# Reading a nanobody interface on a Spo0A domain protein

The surface covered by this nanobody was mostly helical, with exposed hydrophobic side chains bordered by glutamates and other polar groups. It belonged to the target, the sporulation initiation factor Spo0A C-terminal domain-containing protein from Ruminococcus sp.

Target sequence: MKNIIKEAAKQNNVSVKEVHREIGAAIDEGMKCTDPYAIEFWKQFGGKKPTVEQFLKALSACVSSEISKA

Starting nanobody: QVQLQESGGGLVQAGGSLRLSCTVSGRTLSIYAIGWFRQAAGKGREFVAAMISHTGVAYHTDSVKGRFTISKDSAKNTMYLQMNSLKPEDTAVYYCAHGNAIVFLRRPEYYDNWGQGTQVTVSS

Backbone model:
């Protein structure tokens, strides 16, 4: 997970701290979403805000699982 | 295999609003990136906003924060870009794009499928 954040910082010419903060703020906004699919997605974290690392790990697992089954 | 169709562009006066739509068809993963880029005449494609599908997680470029909002209606497989307080500088062709990356959403290289574009013109 730290490599993904470092690579995003490099690709966007910004600090690692800024990438981490931006993803954290986007998580805050996503958790407010009222779309039923979003509500269901956020339940996997038990009503708590995940860390940026936990969020990215969850997304990576979903994408990898669906790609491998294809 | 993923197809995108934009709509909602047009001519609007500065300070006005438009809502762009992007309808997604074809086979998609449950988690994917969908975004808006824009290209003004003689310039490259510029990131505007993106969302990770079915999460509500969204990113906006600094120049549109507070004015543009990306959202999705999962029942209609449609993504929207609500554009308020439009400025002449927002004049461009707006493209929606789809990709399976979960990072680098600001970079056009990580999107595999693109719409045809819709013209937005903001007059002063």

Every structure and change in binding described here was computed, and none was measured. Numbering runs sequentially along each chain, without an antibody scheme. Each mutant was compared with the parent, the best design up to that point, and its mutations were carried forward only if it won. Mutated residues always belong to the nanobody, and the residues they touched belong to the target.

## The CDR1 and CDR2 face

The first mutant combined Leu29Tyr, Ile52Leu and Tyr59Phe. Leu29 had rested on the target's Glu66, Ile52 on its Phe55 and Leu59, and Tyr59 on its Glu22, Ile23 and Ala26. Against the parent, the trio likely lost on predicted binding. No reliable pose emerged, so the loss could not be traced to any one mutation.

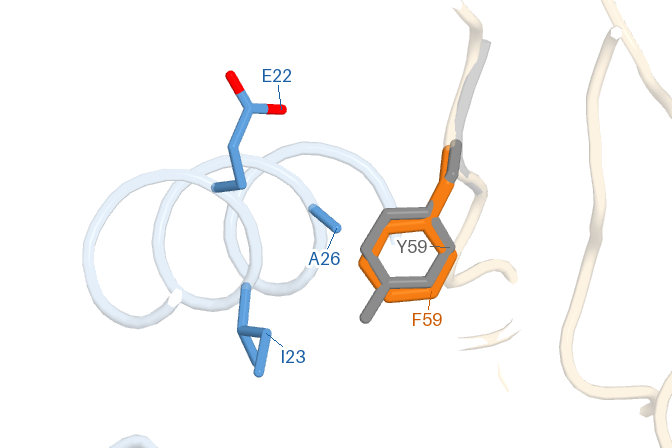
Tyr59Phe beside target Glu22, Ile23 and Ala26, with the old side chain gray, the new one orange and the target's residues blue. The close-ups each come from a single predicted structure, whose polar contacts are dashed; the text follows the consensus of the predictions, so the two can differ.

Leu29Ser, Val57Tyr and Arg106Lys altered the Glu66 contact, a valine nestled against the target's Ala26, Trp42 and Phe55, and a salt bridge to its Glu22. This mutant showed greatly reduced predicted binding. Its placement was uncertain, though tyrosine may have been too bulky for the valine's niche.

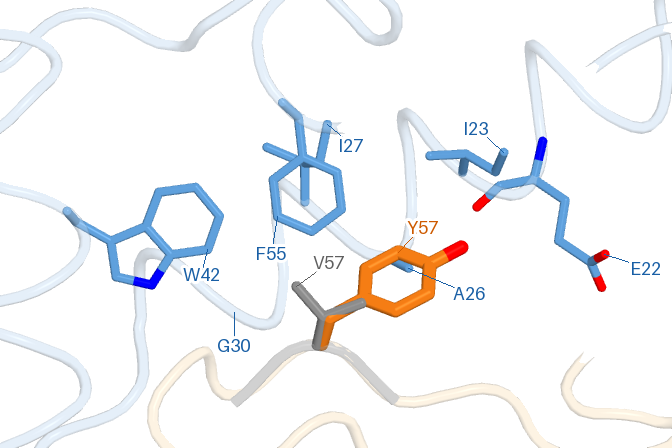
Val57Tyr overlaid on the parent's pose, near target Ala26, Trp42 and Phe55.

Next came Ser30Asn, Thr55Tyr and Val57Trp. Ser30 had hydrogen-bonded to the target's Glu66, while Thr55 lay against Phe41 and made a backbone hydrogen bond with Trp42, close to Val57's niche. Modelled binding fell sharply, and no dependable pose was found. Crowding by two large rings was one possible cause.

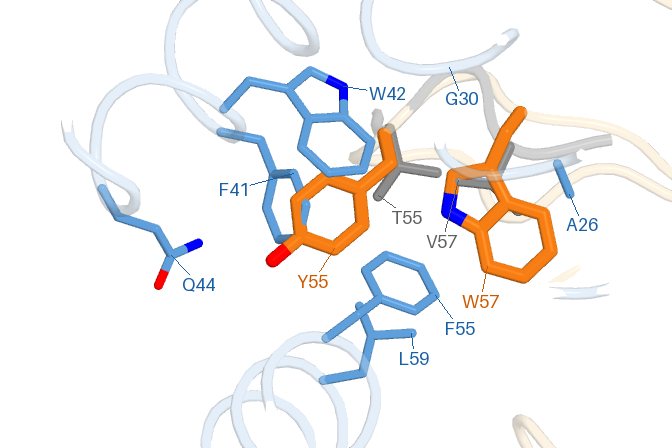
Val57Trp and Thr55Tyr overlaid on the parent's pose, near target Ala26, Phe41, Trp42 and Phe55.

## Around the target's Leu59

Ile31Thr, Ile102Leu and Arg106Lys were tried together. Ile31 had covered the target's Leu59, Cys62 and Val63, Ile102 had touched Leu59 and Ser60, and Arg106 had paired with Glu22. The combination likely won on predicted binding and became the parent.

Thr31 only grazed its neighbors, Leu102 still met the target's Leu59, and Lys106 preserved the salt bridge. The nanobody's Phe104 traded Glu7 and Gln11 for Asn12, Val19 and Glu22, while its Tyr59 left Glu22. A better-seated CDR3 may have helped, but no mutation could be credited alone.

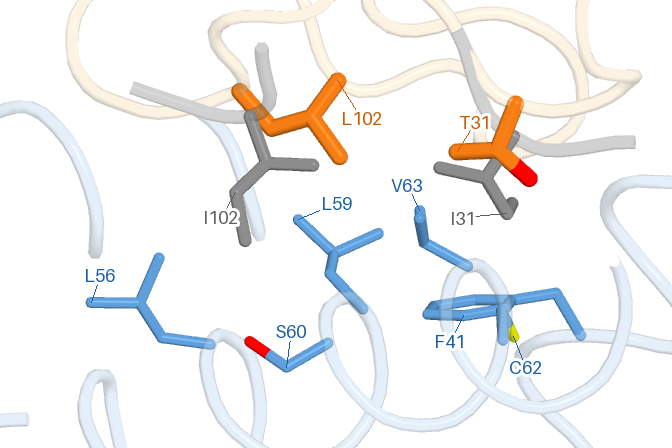
Ile31Thr and Ile102Leu near target Leu59, Ser60, Cys62 and Val63.

Thr31Ser, Tyr59Leu and Leu102Phe changed that lightly touching threonine, the ring on the target's Ile23 and Ala26, and the leucine on its Leu59. The mutant showed much weaker computed binding. With no trustworthy pose, the cause stayed unresolved.

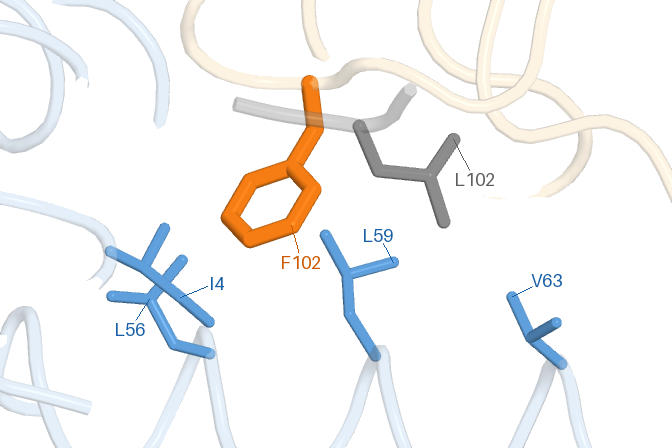
Leu102Phe near target Ile4, Leu56, Leu59 and Val63.

Ile52Tyr, made alone, replaced an isoleucine that lay against the target's Phe55 and Leu59. Predicted binding dropped steeply. The mutant could not be placed with confidence, perhaps because this hydrophobic spot had little room for a ring tipped with a hydroxyl.

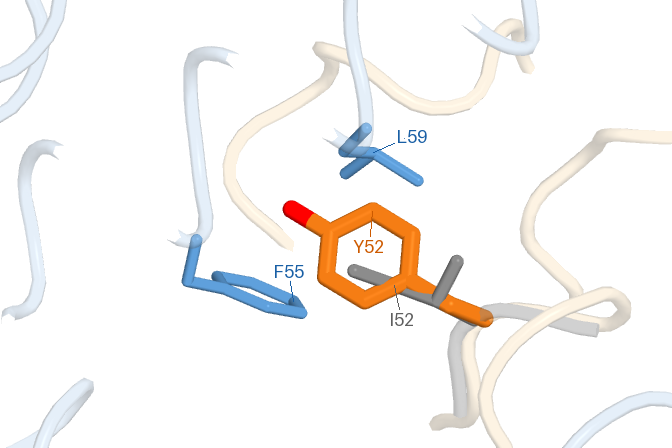
Ile52Tyr beside target Phe55 and Leu59.

## The Glu22 helix and the Gln11 edge

Tyr59Arg was paired with Arg107Lys. Tyr59 had covered the target's Ile23 and Ala26, while Arg107 leaned on Gln11 and Asn12 and hydrogen-bonded to the Gln11 backbone. The pair likely lost to the parent on modelled binding.

Arg59 formed a salt bridge with Glu22, but Lys107 merely brushed Gln11. The nanobody's Phe104 exchanged Asn12 for Ile23, and its Leu102 and Val103 came away from the target's Leu59 and Ile4. The new ion pair apparently did not repay the lost packing.

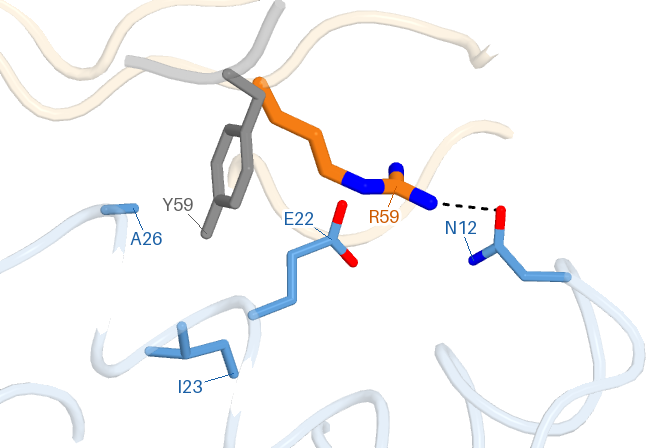
Tyr59Arg near target Asn12, Glu22, Ile23 and Ala26.

Thr55Glu and Tyr59Thr replaced the threonine beside the target's Phe41 and Trp42 and the ring over Ile23 and Ala26. This mutant showed far poorer predicted binding and had no settled pose. A charge among aromatic rings could have been costly, as could removing the tyrosine.

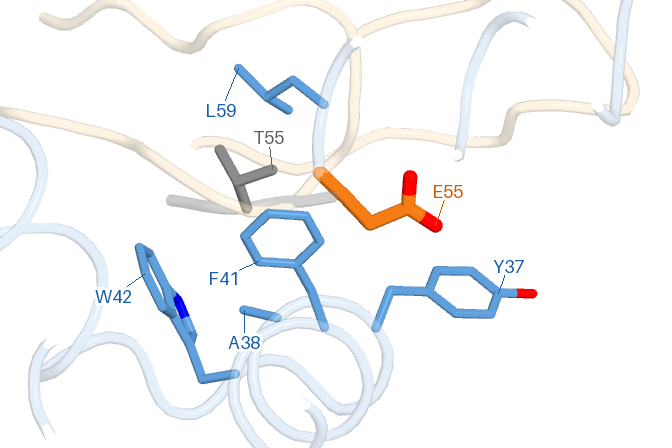
Thr55Glu near target Tyr37, Ala38, Phe41 and Trp42.

Tyr110Lys changed a CDR3 residue that lay on the target's Gln11 and hydrogen-bonded to Gln11 and Asn12. Binding was predicted to decline. Lys110 kept only the Asn12 bond, and the nanobody shifted: its Ile52 left Phe55 and its His54 left Tyr37, although Thr31, Thr55 and Val57 found new contacts. That wider rearrangement may have mattered more than the local loss.

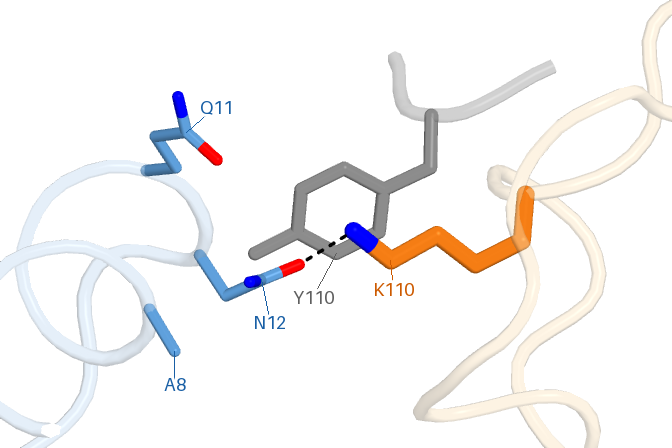
Tyr110Lys near target Ala8, Gln11 and Asn12.

Tyr59Asn altered only the side chain covering the target's Ile23 and Ala26. Against the parent, it likely lost heavily on predicted binding. No credible pose remained to inspect, but a short polar amide would plausibly cover that nonpolar patch poorly.

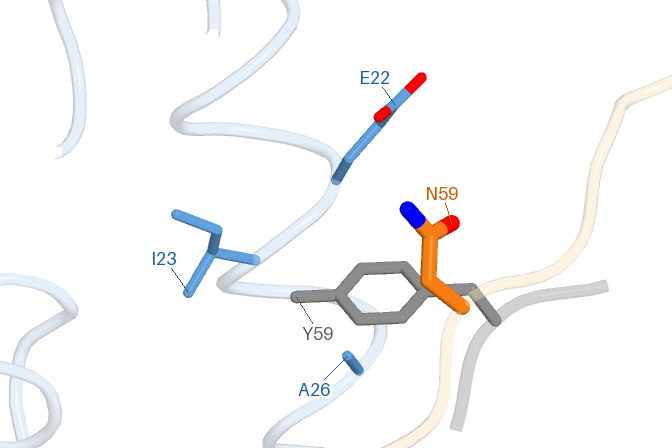
Tyr59Asn beside target Glu22, Ile23 and Ala26.

## Opposite ends of the interface

Leu29Ile swapped the leucine on the target's Glu66 for its isomer. The mutant showed greatly reduced computed binding. Ile29 just skimmed Val63 and Glu66, and although the nanobody's Thr31 gained Val63, its Ile52, Tyr59 and Arg107 each lost some packing. Branching nearer the backbone may have disturbed how CDR1 seated the whole binder.

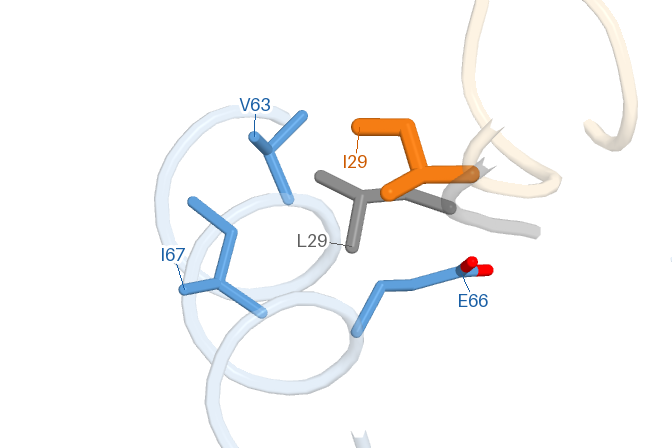
Leu29Ile near target Val63, Glu66 and Ile67.

His54Met came with Ala58Val. His54 had rested on the target's Tyr37 and shared a backbone hydrogen bond with Ala38, whereas Ala58 hardly reached Ala26. Predicted binding was much weaker. The pose was too uncertain to show which mutation was responsible.

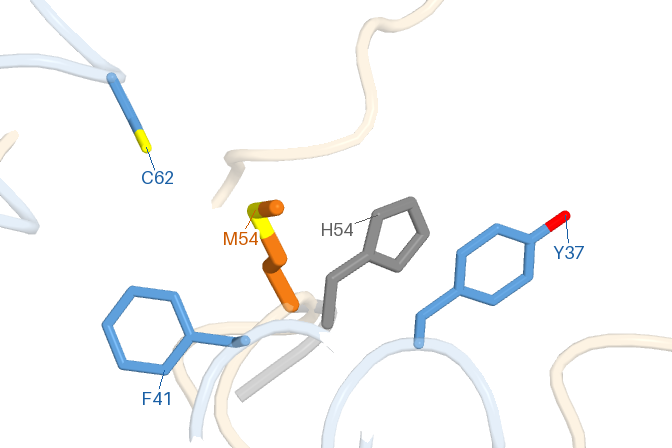
His54Met near target Tyr37, Phe41 and Cys62.

Arg107Ser and Tyr110Glu replaced two large CDR3 side chains, both in contact with the target's Gln11 and Asn12. The pair likely beat the parent on predicted binding and was carried forward.

Ser107 lay against Gln11 and hydrogen-bonded to Asn12, while Glu110 made no lasting contact. Elsewhere, the nanobody's Leu29 and Leu102 reached Val63, and its Phe104 reached Ile23. Less bulk at this edge may have let the hydrophobic residues settle closer, though the two mutations were never separated.

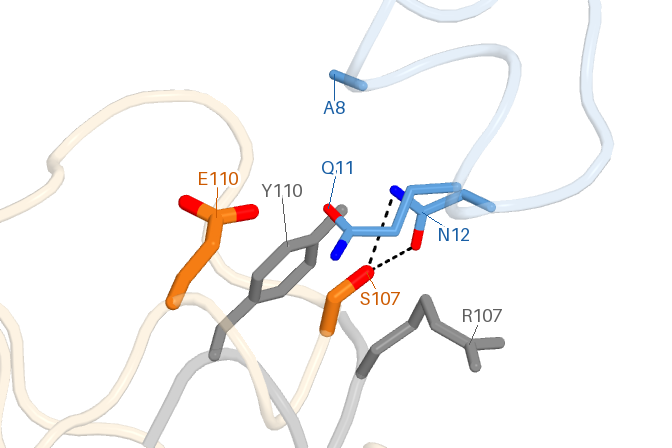
Arg107Ser and Tyr110Glu near target Ala8, Gln11 and Asn12.

## The patch at Ile23 and Ala26

Tyr59Trp and Leu102Ile changed the ring on the target's Ile23 and Ala26 and the leucine spanning its Leu59 and Val63. The mutant showed a large fall in modelled binding. Trp59 kept both partners, but Ile102 lost Val63, and the nanobody's Phe104 and Ser107 slipped off Ile23 and Gln11. Either change of shape could have loosened CDR3.

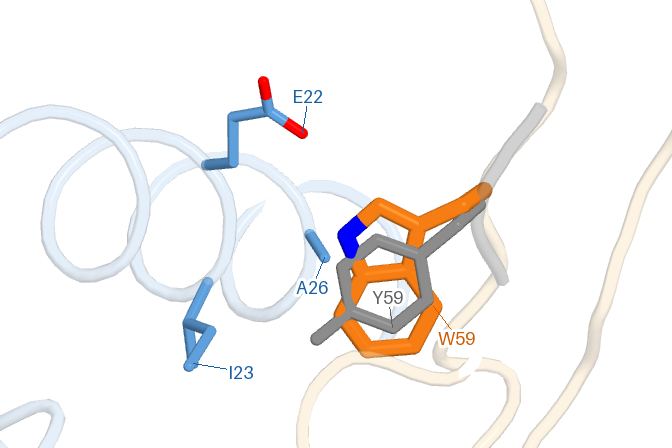
Tyr59Trp beside target Glu22, Ile23 and Ala26.

Tyr59Arg then appeared alone, again replacing the ring over the target's Ile23 and Ala26. Predicted binding was greatly reduced. Arg59 paired with Glu22 and retained Ala26, but gave up Ile23. The nanobody's Val103 took Phe104's place against Ile23, and its Leu29 and Leu102 both left Val63. Here too, a salt bridge seemed a poor exchange for the fit that tyrosine supported.

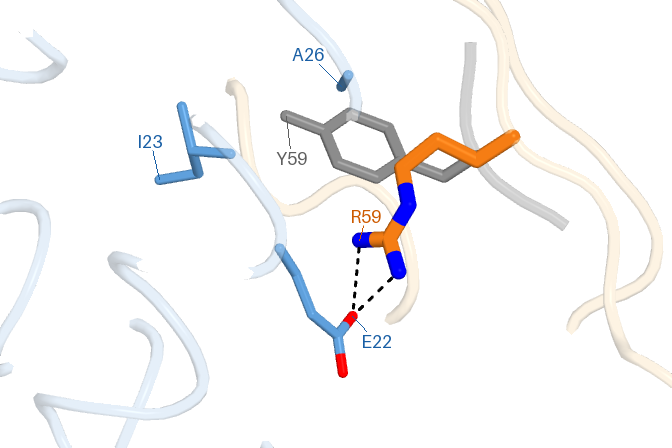
Tyr59Arg beside target Glu22, Ile23 and Ala26.

## The rim, from Glu66 and Tyr37 to Ile4

Ser30His replaced a serine that had hydrogen-bonded to the target's Glu66 through both side chain and backbone. It likely won by a wide margin on predicted binding and became the parent. His30 kept the backbone bond and now lay against the target's Tyr37. Packing one ring on another probably outweighed the lost hydroxyl bond, for which water would have competed.

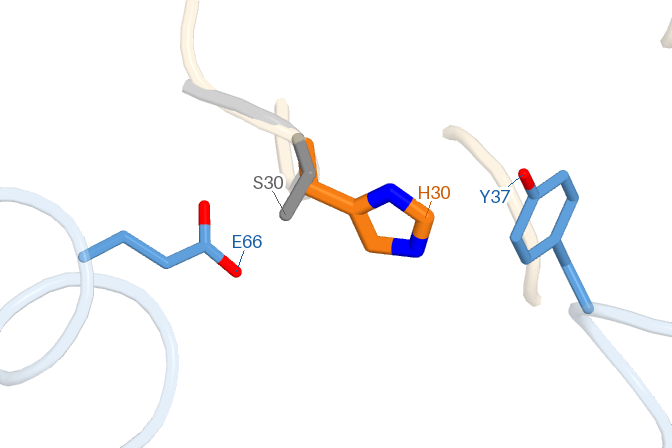
Ser30His near target Tyr37 and Glu66.

Leu29Met put a longer, unbranched side chain where leucine touched the target's Glu66. This mutant showed reduced predicted binding. Met29 reached Val63 and Ile67 as well as Glu66, so its contacts did not explain the loss.

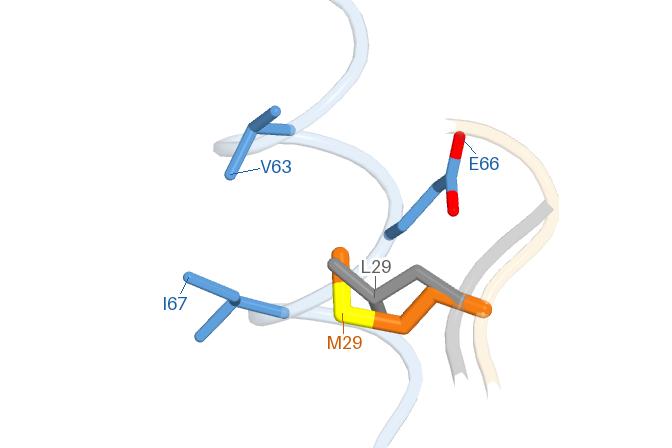
Leu29Met near target Val63, Glu66 and Ile67.

His54Arg and Tyr59Met changed the histidine at the target's Tyr37 and Ala38 and the tyrosine on Ile23 and Ala26. Binding was predicted to weaken. Both replacements kept those contacts, Met59 added Glu22, and the nanobody's Ile52, Ala101 and Leu102 gained packing. However, its His30 left Tyr37, Thr31 left Cys62 and Val103 left Ile4, losses that may have outweighed the gains.

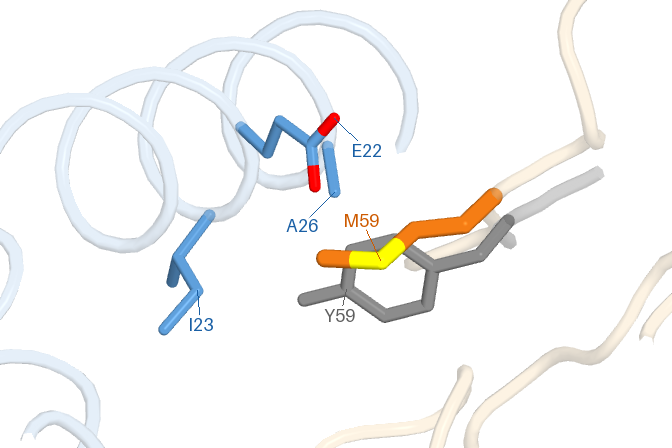
Tyr59Met beside target Glu22, Ile23 and Ala26.

Ala58Ile and Val103Ser altered an alanine that grazed the target's Ala26 and a valine resting on its Ile4. The pair likely lost to the parent by a large margin in computed binding. Ile58 still hardly met Ala26, and Ser103 only brushed Ile4. The nanobody's Leu102 gained Ser60, but Thr31 and Val57 lost Cys62 and Ala26. Weaker hydrophobic packing was a plausible cause, to which either mutation could have contributed.

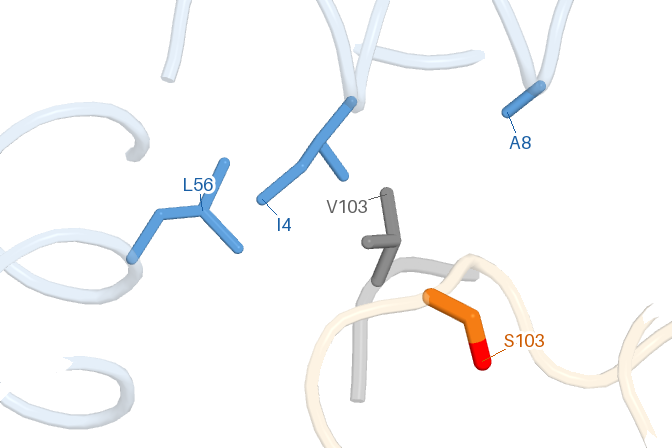
Val103Ser near target Ile4, Ala8 and Leu56.

## The complete interface

The best design carried Ser30His, Ile31Thr, Ile102Leu, Arg106Lys, Arg107Ser and Tyr110Glu. It had a confidently modelled interface and was predicted to bind far better than the starting nanobody.

Final nanobody: QVQLQESGGGLVQAGGSLRLSCTVSGRTLHTYAIGWFRQAAGKGREFVAAMISHTGVAYHTDSVKGRFTISKDSAKNTMYLQMNSLKPEDTAVYYCAHGNALVFLKSPEEYDNWGQGTQVTVSS

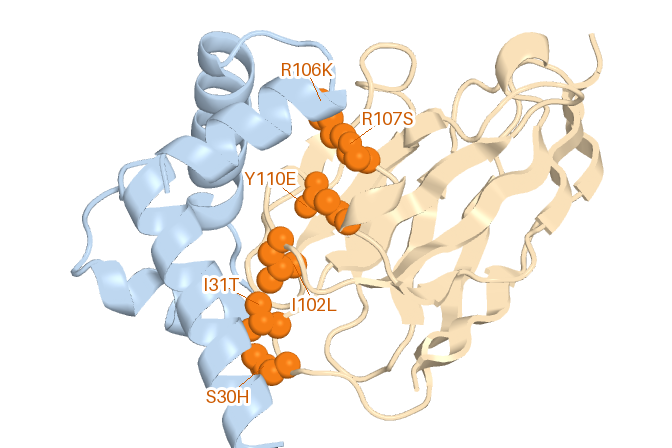
The whole final complex, with the target pale blue, the nanobody pale orange and the side chains that differ from the start as orange spheres.

The predictions favored closely fitted hydrophobic side chains across the middle: nanobody Ile52 and Leu102 on the target's Leu59, Val57 against Ala26, Trp42 and Phe55, Val103 on Ile4, and Phe104 around Val19 and Ile23. Every mutant that replaced Tyr59, on Ile23 and Ala26, or Leu29, on Glu66, fared worse.

At the rim, they favored histidines at nanobody positions 30 and 54 against the target's Tyr37, with His30 the clearest single gain. Small polar residues suited the other edges: Thr31 bonded to Glu66, Thr55 lay beside Phe41 and Trp42, and Ser107 bonded to Asn12. A positive charge at 106 paired with Glu22.

The predictions argued against a bulky ring at nanobody position 52 and, less directly, at 55 and 57. They also disfavored lysine at 110 and giving up Tyr59's packing to gain a salt bridge.